The target is a divergent AAA domain protein from Lachnospiraceae.

Target sequence: MPINADNLSKSADKVSKNADNLSAQYRLILNYVKENKKITSHQAELLLKVKQRRAREILSKMTQSGMLKKQGAYRSTIYVMNDRM

Starting nanobody, numbered sequentially along the chain: QVQLVESGGGSVQAGGSLRLSCAASGQTSDLALVGWFRQAPGKEREGVAALNVLIYEPYYADSVKGRFTVSLDNAKNTVYLQMNSLKPEDTALYYCAAAERFTSKPYSPEGYDYWGQGTQVTVSA

Modelled complex:
């Protein structure tokens, strides 16, 4: 079946929309940290309206990319702006 | 594991426009930052624009602000540099660079892990 402009457009839109959604969540967290100096996974749950596992996953991705830095351990874990950025 | 190929360079008269492309291949999902650099003969390589590809946040050097625009097409794994109102002083070899970690120094070459071969831009008076 030949690929046409409509099929390519729909595929590109879906990929862009998924990336846009994650990007929006990152921006919300970054704005929160800029205002409040830190964020916890519980605060990310409330901010993004997601379950705990998803909030930790998003914060982990942001830390891995260098946008945030994880500090503390276990119940004292916080995420702050990465100074070396 | 990431390769960058620039294209779109060429010669234009002052006031003209060019659009550079930086096509990325390989493990591109790990990239966080894409930057555009340029180097004129006898000068140091300088950063002109960059894009945090995770949040679509652009950065511009003062010398190009308002004239250059960086953008991303995720479906094509391609970052663009739209260069408008070109001046003879924009003449340089333009490089695309990418990094797996975002850095607070998007104009510093040392923060980038991968580099393209460069594409020449020549702006005549």
């Amino acid at each position: 079946m030949p690929i046409n402009a409509d099929n390519l457009s729909k595929s590109a839109d879906k990929v862009s929309k998924n990336a846009d959604n994650l990007s929006a969540q990152y921006r919300l967290i970054l704005n929160y940290v800029k205002e409040n100096k830190k964020i916890t996974s519980h605060q990310a749950e409330l901010l993004l309206k997601v379950k705990q596992r998803r909030a930790r996953e998003i914060l982990s991705k942001m830390t891995q990319s260098g946008m945030l830095k994880k500090q503390g351990a276990y119940r004292s874990t916080i995420y702050v702006m990465n100074d070396r950025m | 594991q990431v390769q960058l190929v620039e294209s779109g360079g060429g010669s234009v008269q002052a006031g003209g426009s060019l659009r550079l492309s930086c096509a990325a291949s390989g493990q591109t999902s790990d990239l966080a930052l894409v930057g555009w650099f340029r180097q004129a003969p006898g000068k140091e390589r300088e950063g002109v624009a960059a894009l945090n590809v995770l949040i679509y946040e652009p950065y511009y050097a003062d010398s190009v602000k308002g004239r250059f625009t960086v953008s991303l097409d995720n479906a094509k794994n391609t970052v663009y540099l739209q260069m408008n109102s070109l001046k003879p002083e924009d003449t340089a070899l333009y490089y695309c660079a990418a990094a797996e970690r975002f850095t607070s120094k998007p104009y510093s070459p040392e923060g980038y892990d991968y580099w393209g071969q460069g594409t020449q831009v020549t702006v005549s008076a």

All structures and binding effects described here are computed, and none has been measured.

## Trial 1: Leu54→Thr

With Leu54→Thr in the binder's CDR2 loop, predicted binding is much weaker than for the parent, the best design so far. Leu54 rests against target Tyr26 and Met67 and makes a backbone hydrogen bond to Ser23, whereas the mutant cannot be placed reliably. Threonine is probably too short and polar for this hydrophobic patch.

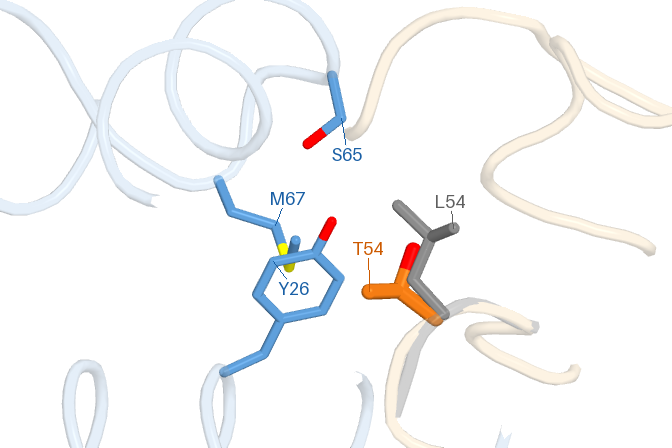
Leu54→Thr laid onto the parent's pose, with the old side chain gray, the new one orange, and target Tyr26, Ser65 and Met67 blue. The close-ups each come from a single predicted structure, whose polar contacts are dashed; the discussion ignores those that don't recur across predictions.

## Trial 2: Tyr56→Ser

Tyr56→Ser, also in CDR2, weakens predicted binding. The parent's tyrosine donates a hydrogen bond to target Asp20 and lies against Asp20 and Ser23. The mutant has no well-defined pose. Serine keeps a hydroxyl, but presumably lacks the reach and packing surface that the ring provides.

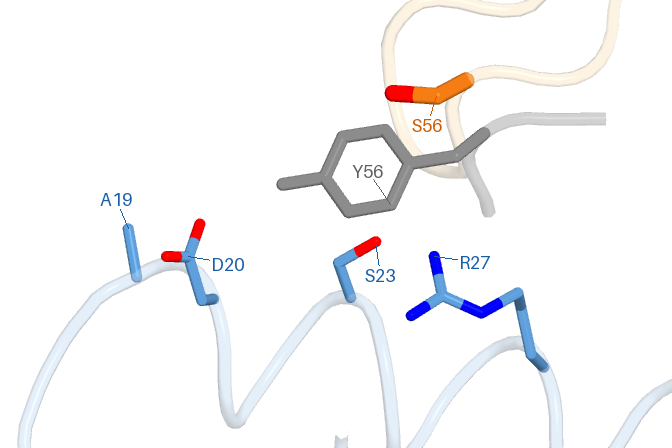
Tyr56→Ser beside target Ala19, Asp20, Ser23 and Arg27.

## Trial 3: Tyr56→His

For Tyr56→His, predicted binding is again weaker, and the binder's placement is uncertain. Histidine offers a ring and can form hydrogen bonds, but it may be too short to reproduce tyrosine's contacts with target Asp20 and Ser23.

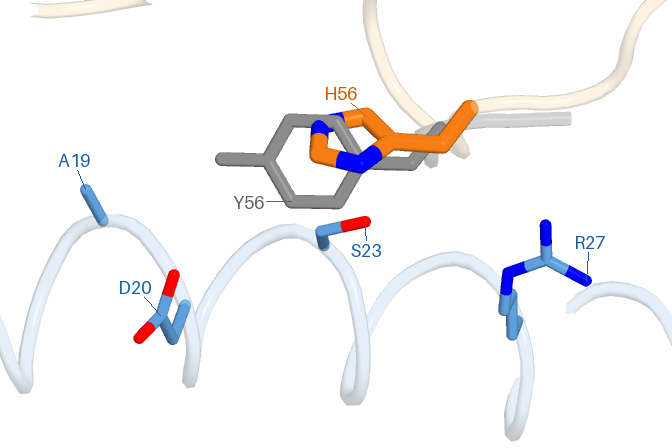
Tyr56→His with target Ala19, Asp20, Ser23 and Arg27.

## Trial 4: Thr103→Arg

Thr103→Arg in CDR3 leaves predicted binding about the same, so the starting design remains the parent. Threonine only grazes target Arg84 and Met85, and arginine finds no lasting partner. This side chain appears to contribute little to the interface.

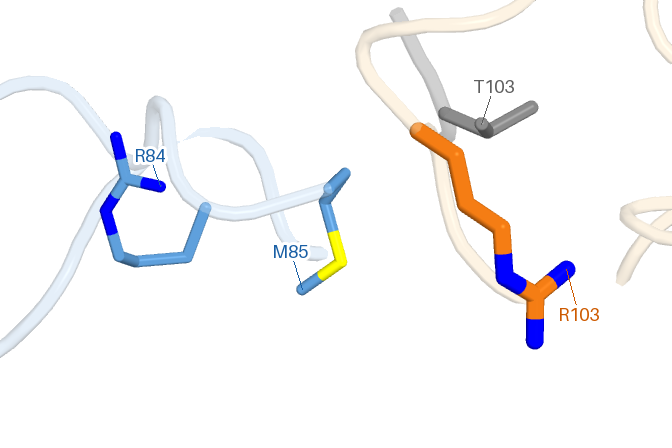
Thr103→Arg near target Arg84 and Met85.

## Trial 5: Ser104→Trp

Ser104→Trp in CDR3 makes predicted binding stronger and becomes part of the parent. Serine touches only target Met85. Tryptophan instead lies against Leu30, Met81 and Asn82 and hydrogen-bonds to the backbone of Met67. Its indole supplies both a broad nonpolar face and an NH donor, which plausibly suits this surface.

Binder Phe102 also gains contact with target Met67. These gains seem to outweigh two losses: binder Tyr56's hydrogen bond to target Asp20 and binder Arg101's packing against target Ser65.

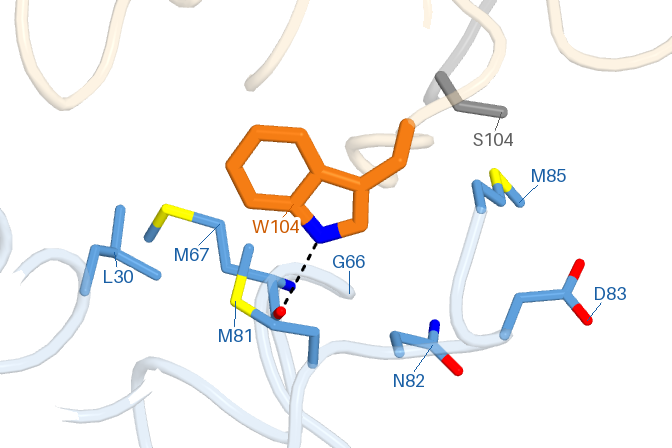
Ser104→Trp among target Leu30, Met67, Met81, Asn82 and Met85.

## Trial 6: Arg101→Tyr

Arg101→Tyr in CDR3 gives weaker predicted binding than the new parent. Arginine hydrogen-bonds to the backbone of target Gln64. Tyrosine trades this for packing against Ser65 and Gly66 and a hydrogen bond to Asn82, and the binder shifts. A flexible, positively charged donor may suit the Gln64 backbone better than a rigid ring does.

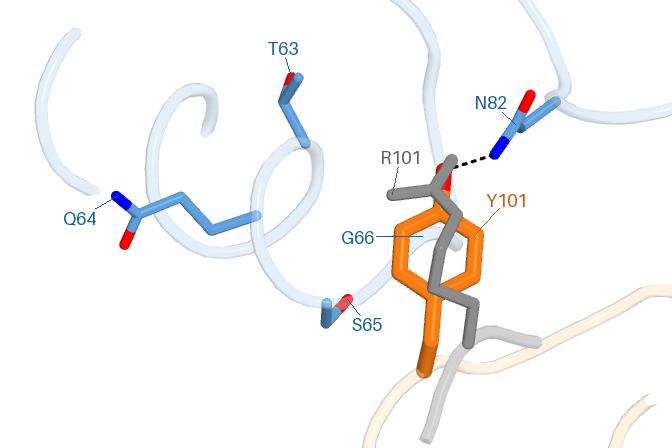
Arg101→Tyr with target Gln64, Ser65, Gly66 and Asn82.

## Trial 7: Leu54→Pro

After Leu54→Pro, predicted binding is far weaker, and no dependable pose emerges. Proline has no backbone NH and restricts loop shape. It could therefore disrupt both the backbone hydrogen bond to target Ser23 and leucine's packing against Tyr26 and Met67.

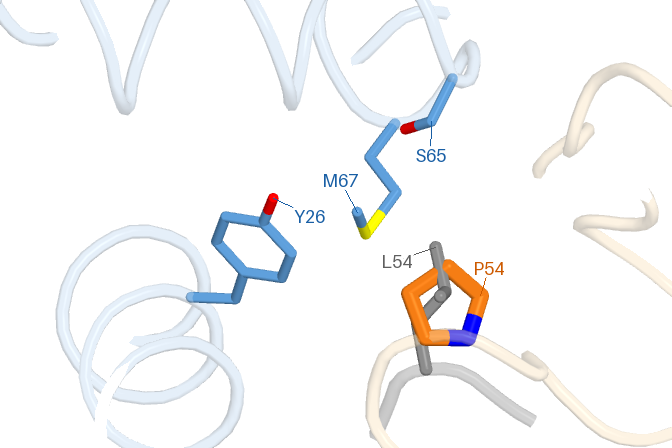
Leu54→Pro beside target Tyr26, Ser65 and Met67.

## Trial 8: Glu100→His

Glu100→His in CDR3 strengthens predicted binding and is carried forward alongside Trp104. Both the old and new residues merely brush target Ser65, so the contacts do not explain the gain.

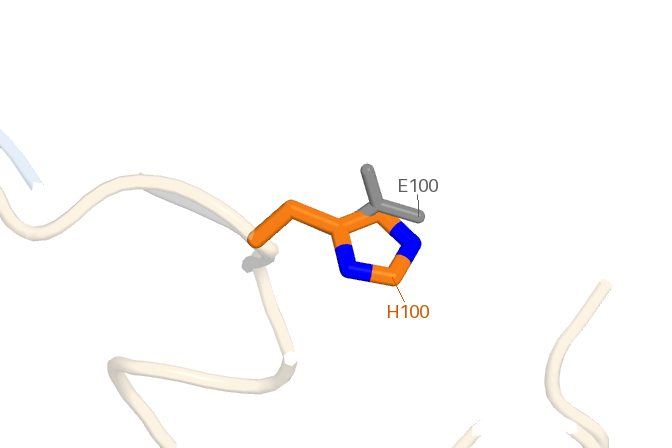
Glu100→His, with no target residue near enough to draw.

## Trial 9: His100→Pro

With His100→Pro, predicted binding becomes weaker, and the parent keeps histidine. The marginal contact with target Ser65 is unchanged and offers no explanation. Proline may constrain the CDR3 backbone just ahead of the residues that engage the target.

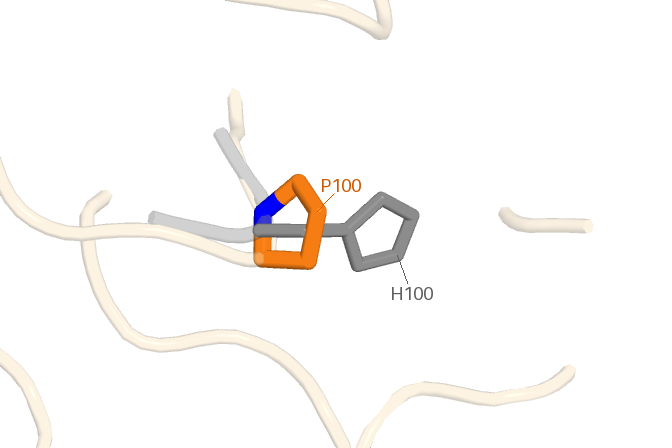
His100→Pro, with no target residue within drawing range.

## Trial 10: Positions 30, 56, 104 and 105

Asp30→Asn + Tyr56→Leu + Trp104→Arg + Lys105→Arg makes predicted binding much weaker. In the parent, Asp30 of CDR1 has no stable target contact, Tyr56 touches target Ser23, and Lys105 touches target Met85. Trp104 covers target Leu30, Met81, Asn82 and Asp83 and bonds to the Met67 backbone.

The mutant has no reliable placement. Removing two aromatic side chains is a plausible cause, but the effects of the individual mutations cannot be separated.

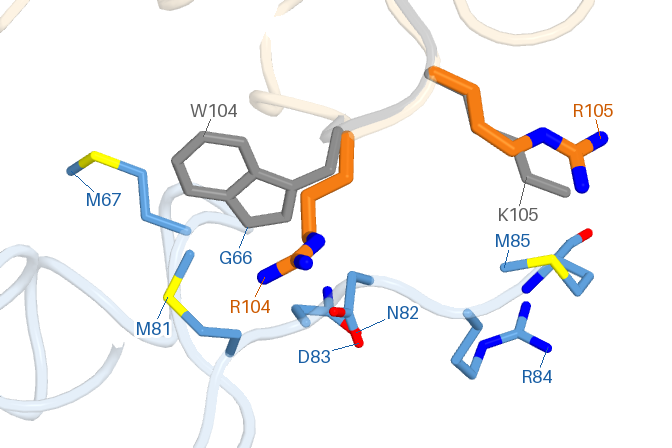
Trp104→Arg + Lys105→Arg laid onto the parent's pose, with target Gly66, Met67 and Met81 through Met85.

## Trial 11: Positions 54, 101, 102 and 104

Leu54→Met + Arg101→Lys + Phe102→Val + Trp104→Lys yields stronger predicted binding, and all four enter the parent. Met54 retains leucine's contacts and also reaches target Lys61 and Ser65. Lys101 keeps the hydrogen bond to the target's Gln64 backbone and adds packing against Ser65. Val102 preserves a backbone-to-backbone hydrogen bond with target Ser65, while its packing partner changes from Met67 to Met85. Lys104 gives up tryptophan's contacts and lies against target Arg84.

The pose shifts as well. Target Lys61 gains a backbone hydrogen bond with binder Ser29 and a salt bridge with binder Asp30, and binder Ile55 picks up contact with target Leu30. The added CDR1 and CDR2 contacts may compensate for losing tryptophan, though this trial alone cannot credit any one mutation.

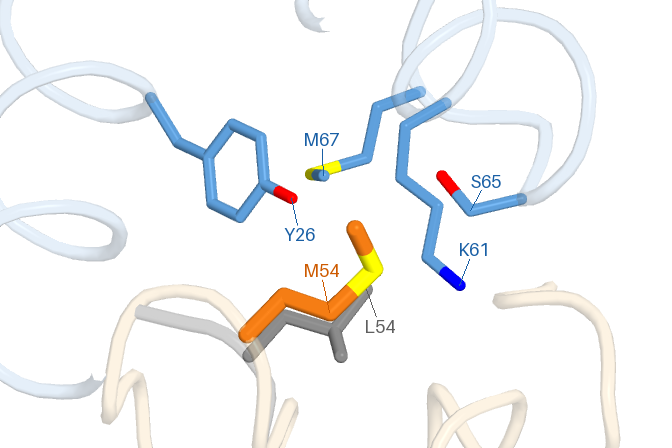
Leu54→Met with target Tyr26, Lys61, Ser65 and Met67.

## Trial 12: Ile55→Gly

Ile55→Gly in CDR2 sharply weakens predicted binding. Isoleucine nestles among target Tyr26, Arg27, Leu30 and Met67 and makes a backbone hydrogen bond to Arg27. Glycine removes the side chain and loosens the backbone, which likely explains why the mutant settles into no clear pose.

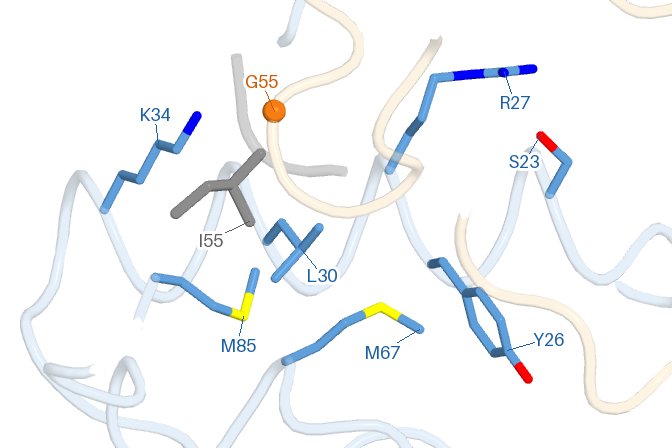
Ile55→Gly among target Tyr26, Arg27, Leu30 and Met67.

## Trial 13: Tyr56→Lys

Tyr56→Lys results in weaker predicted binding. In this parent, tyrosine hydrogen-bonds to target Asp20 and rests against Ser23. Lysine forms a salt bridge with Asp20 but loses the Ser23 contact. Pairing charges carries a desolvation cost, and here it apparently does not make up for the missing ring.

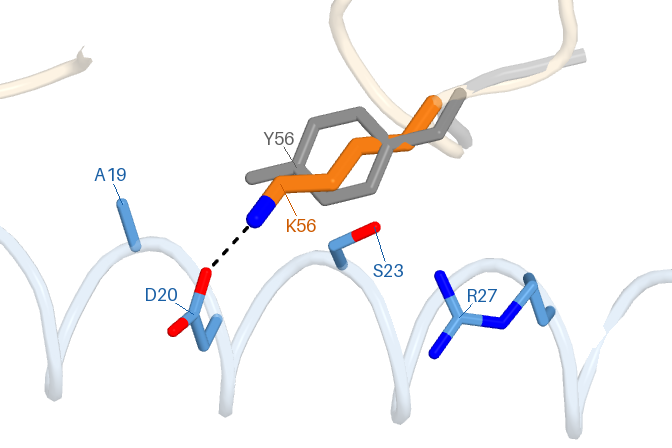
Tyr56→Lys near target Ala19, Asp20, Ser23 and Arg27.

## Trial 14: Met54→Leu

The reversion Met54→Leu makes predicted binding weaker. Leucine keeps the contacts with target Ser23, Tyr26 and Met67 but misses Lys61 and Ser65. Binder Ile55 also loses target Met67, and binder Lys104 loses target Arg84. This isolates one mutation from trial 11: methionine helps in this background, probably because its longer, unbranched chain spans more of the patch.

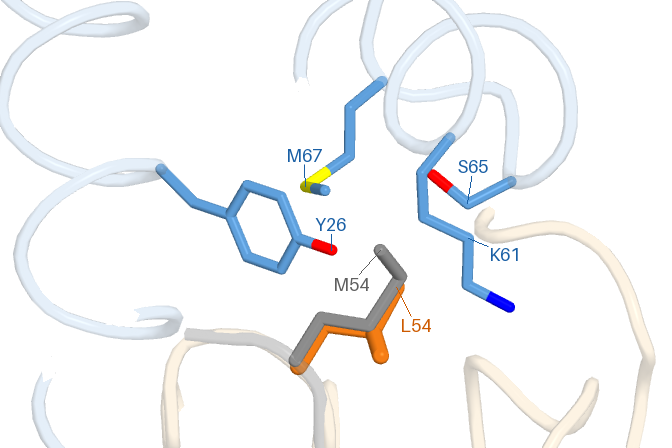
Met54→Leu beside target Tyr26, Lys61, Ser65 and Met67.

## Trial 15: Gly111→Glu

With Gly111→Glu in CDR3, predicted binding is essentially unchanged, and the mutation is not kept. Neither residue holds a contact with the target. Binder Tyr56 gains some packing against target Asp20, without evident benefit.

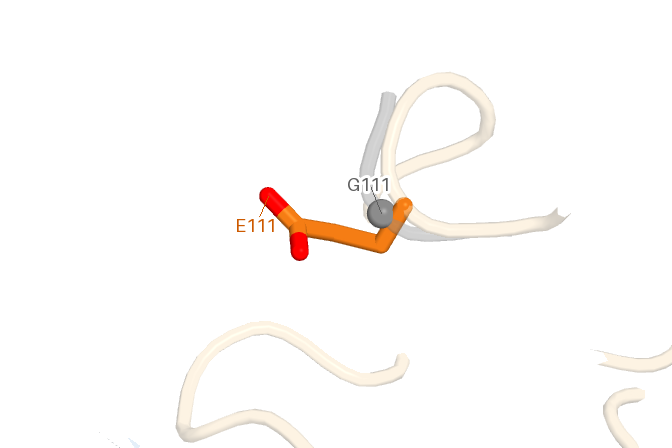
Gly111→Glu, with no target residue close enough to show.

## Trial 16: Ile55→His

Ile55→His leaves predicted binding far weaker and the pose unresolved. A flat, polar imidazole probably fits poorly where isoleucine meets target Tyr26, Arg27, Leu30 and Met67. Together with the glycine result, this suggests that the site needs aliphatic bulk.

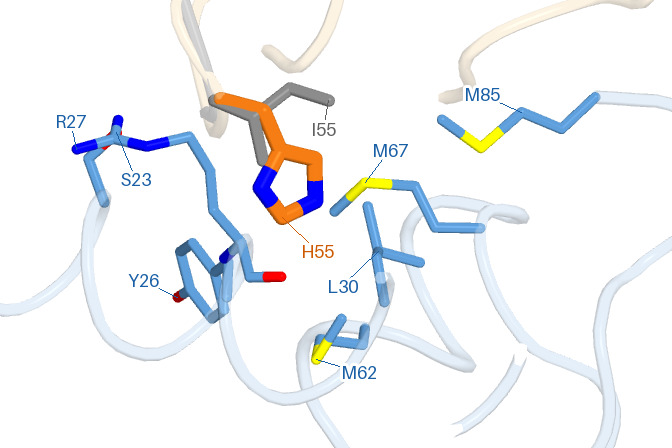
Ile55→His laid onto the parent's pose, with target Tyr26, Arg27, Leu30 and Met67.

## Trial 17: Ala32→Met

For Ala32→Met in CDR1, predicted binding is much weaker. Alanine makes only glancing contact with target Ser65, yet the mutant cannot be positioned with confidence. That contact alone does not explain the loss. Methionine may crowd the interface or the neighbouring binder loops.

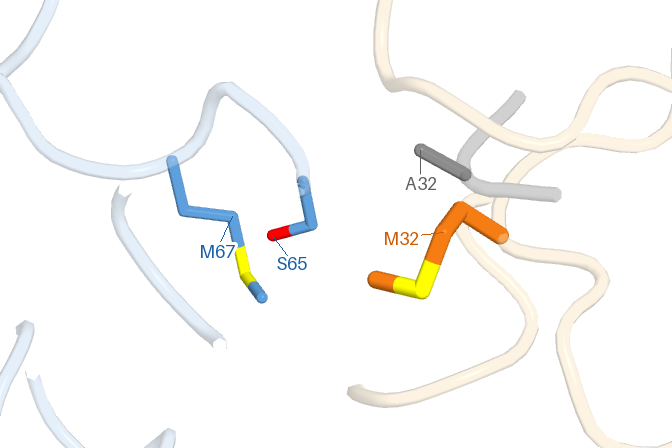
Ala32→Met near target Ser65 and Met67.

## Trial 18: Asp30→Pro

Asp30→Pro in CDR1 greatly weakens predicted binding. The salt bridge to target Lys61 disappears, and the shifted binder meets the target's N-terminus: binder Pro30 touches Ala5, binder Ala24 touches Ile3, and binder Gln27 packs and hydrogen-bonds with Met1.

Meanwhile, binder Ser29, Met54 and Tyr56 lose their hydrogen bonds to target Lys61, Ser23 and Asp20, respectively. Both the lost charge and proline's rigidity could contribute.

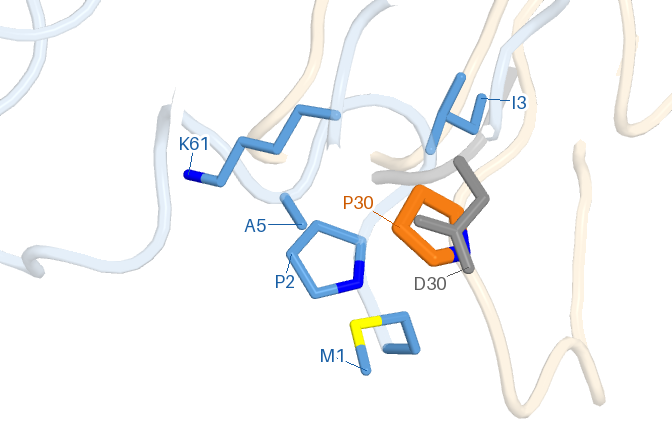
Asp30→Pro with target Met1, Pro2, Ile3, Ala5 and Lys61.

## Trial 19: Glu57→Asp

Glu57→Asp in CDR2 makes no appreciable difference to predicted binding, so the parent stands. Neither acid engages the target consistently, and shortening the side chain appears to matter little.

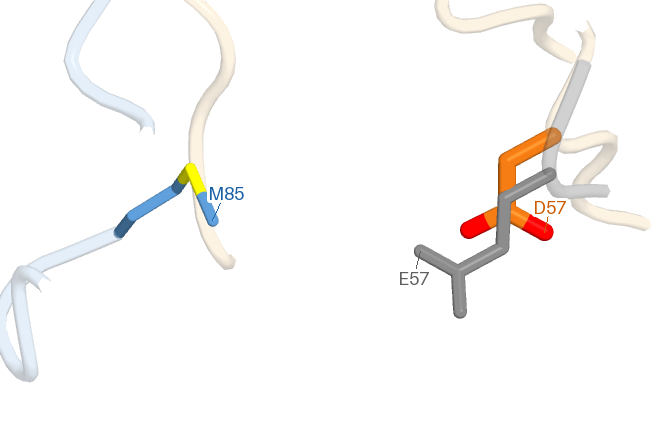
Glu57→Asp with target Met85.

## What the predictions favor

The best design is the one from trial 11, with far stronger predicted binding than the start and a confidently modelled interface. It carries Leu54→Met + Glu100→His + Arg101→Lys + Phe102→Val + Ser104→Lys.

Final sequence: QVQLVESGGGSVQAGGSLRLSCAASGQTSDLALVGWFRQAPGKEREGVAALNVMIYEPYYADSVKGRFTVSLDNAKNTVYLQMNSLKPEDTALYYCAAAHKVTKKPYSPEGYDYWGQGTQVTVSA

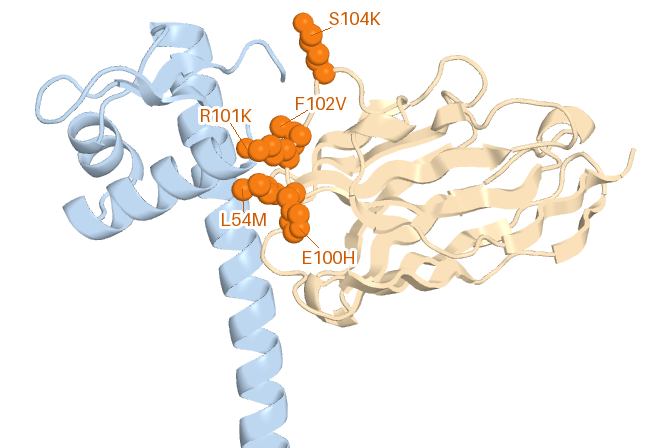
The final complex, with the target pale blue, the binder pale orange, and side chains that differ from the start as orange spheres.

The predictions favor a hydrophobic CDR2 core against the target surface around Tyr26, Leu30 and Met67. Among the residues tried, binder position 54 does best with methionine, followed by leucine, and position 55 with isoleucine. Position 56 favors tyrosine, which can both pack against target Ser23 and hydrogen-bond to Asp20.

Polar contacts flank this core. In CDR1, Ser29 and the acidic Asp30 engage target Lys61, while position 32 prefers small alanine to methionine. In CDR3, a flexible, positively charged donor at 101 meets the backbone of target Gln64, and the backbone of 102 pairs with target Ser65. Histidine is preferred at binder position 100 for reasons the contacts leave open. Tryptophan improves on serine at 104, although the best combination has lysine there.

The changes to avoid in the binder are proline at 30, 54 or 100, small or polar residues at 54 and 55, loss of Tyr56, added bulk at 32, and tyrosine at 101. The mutations tried at 57, 103 and 111, which make little or no target contact, leave predicted binding about where it is.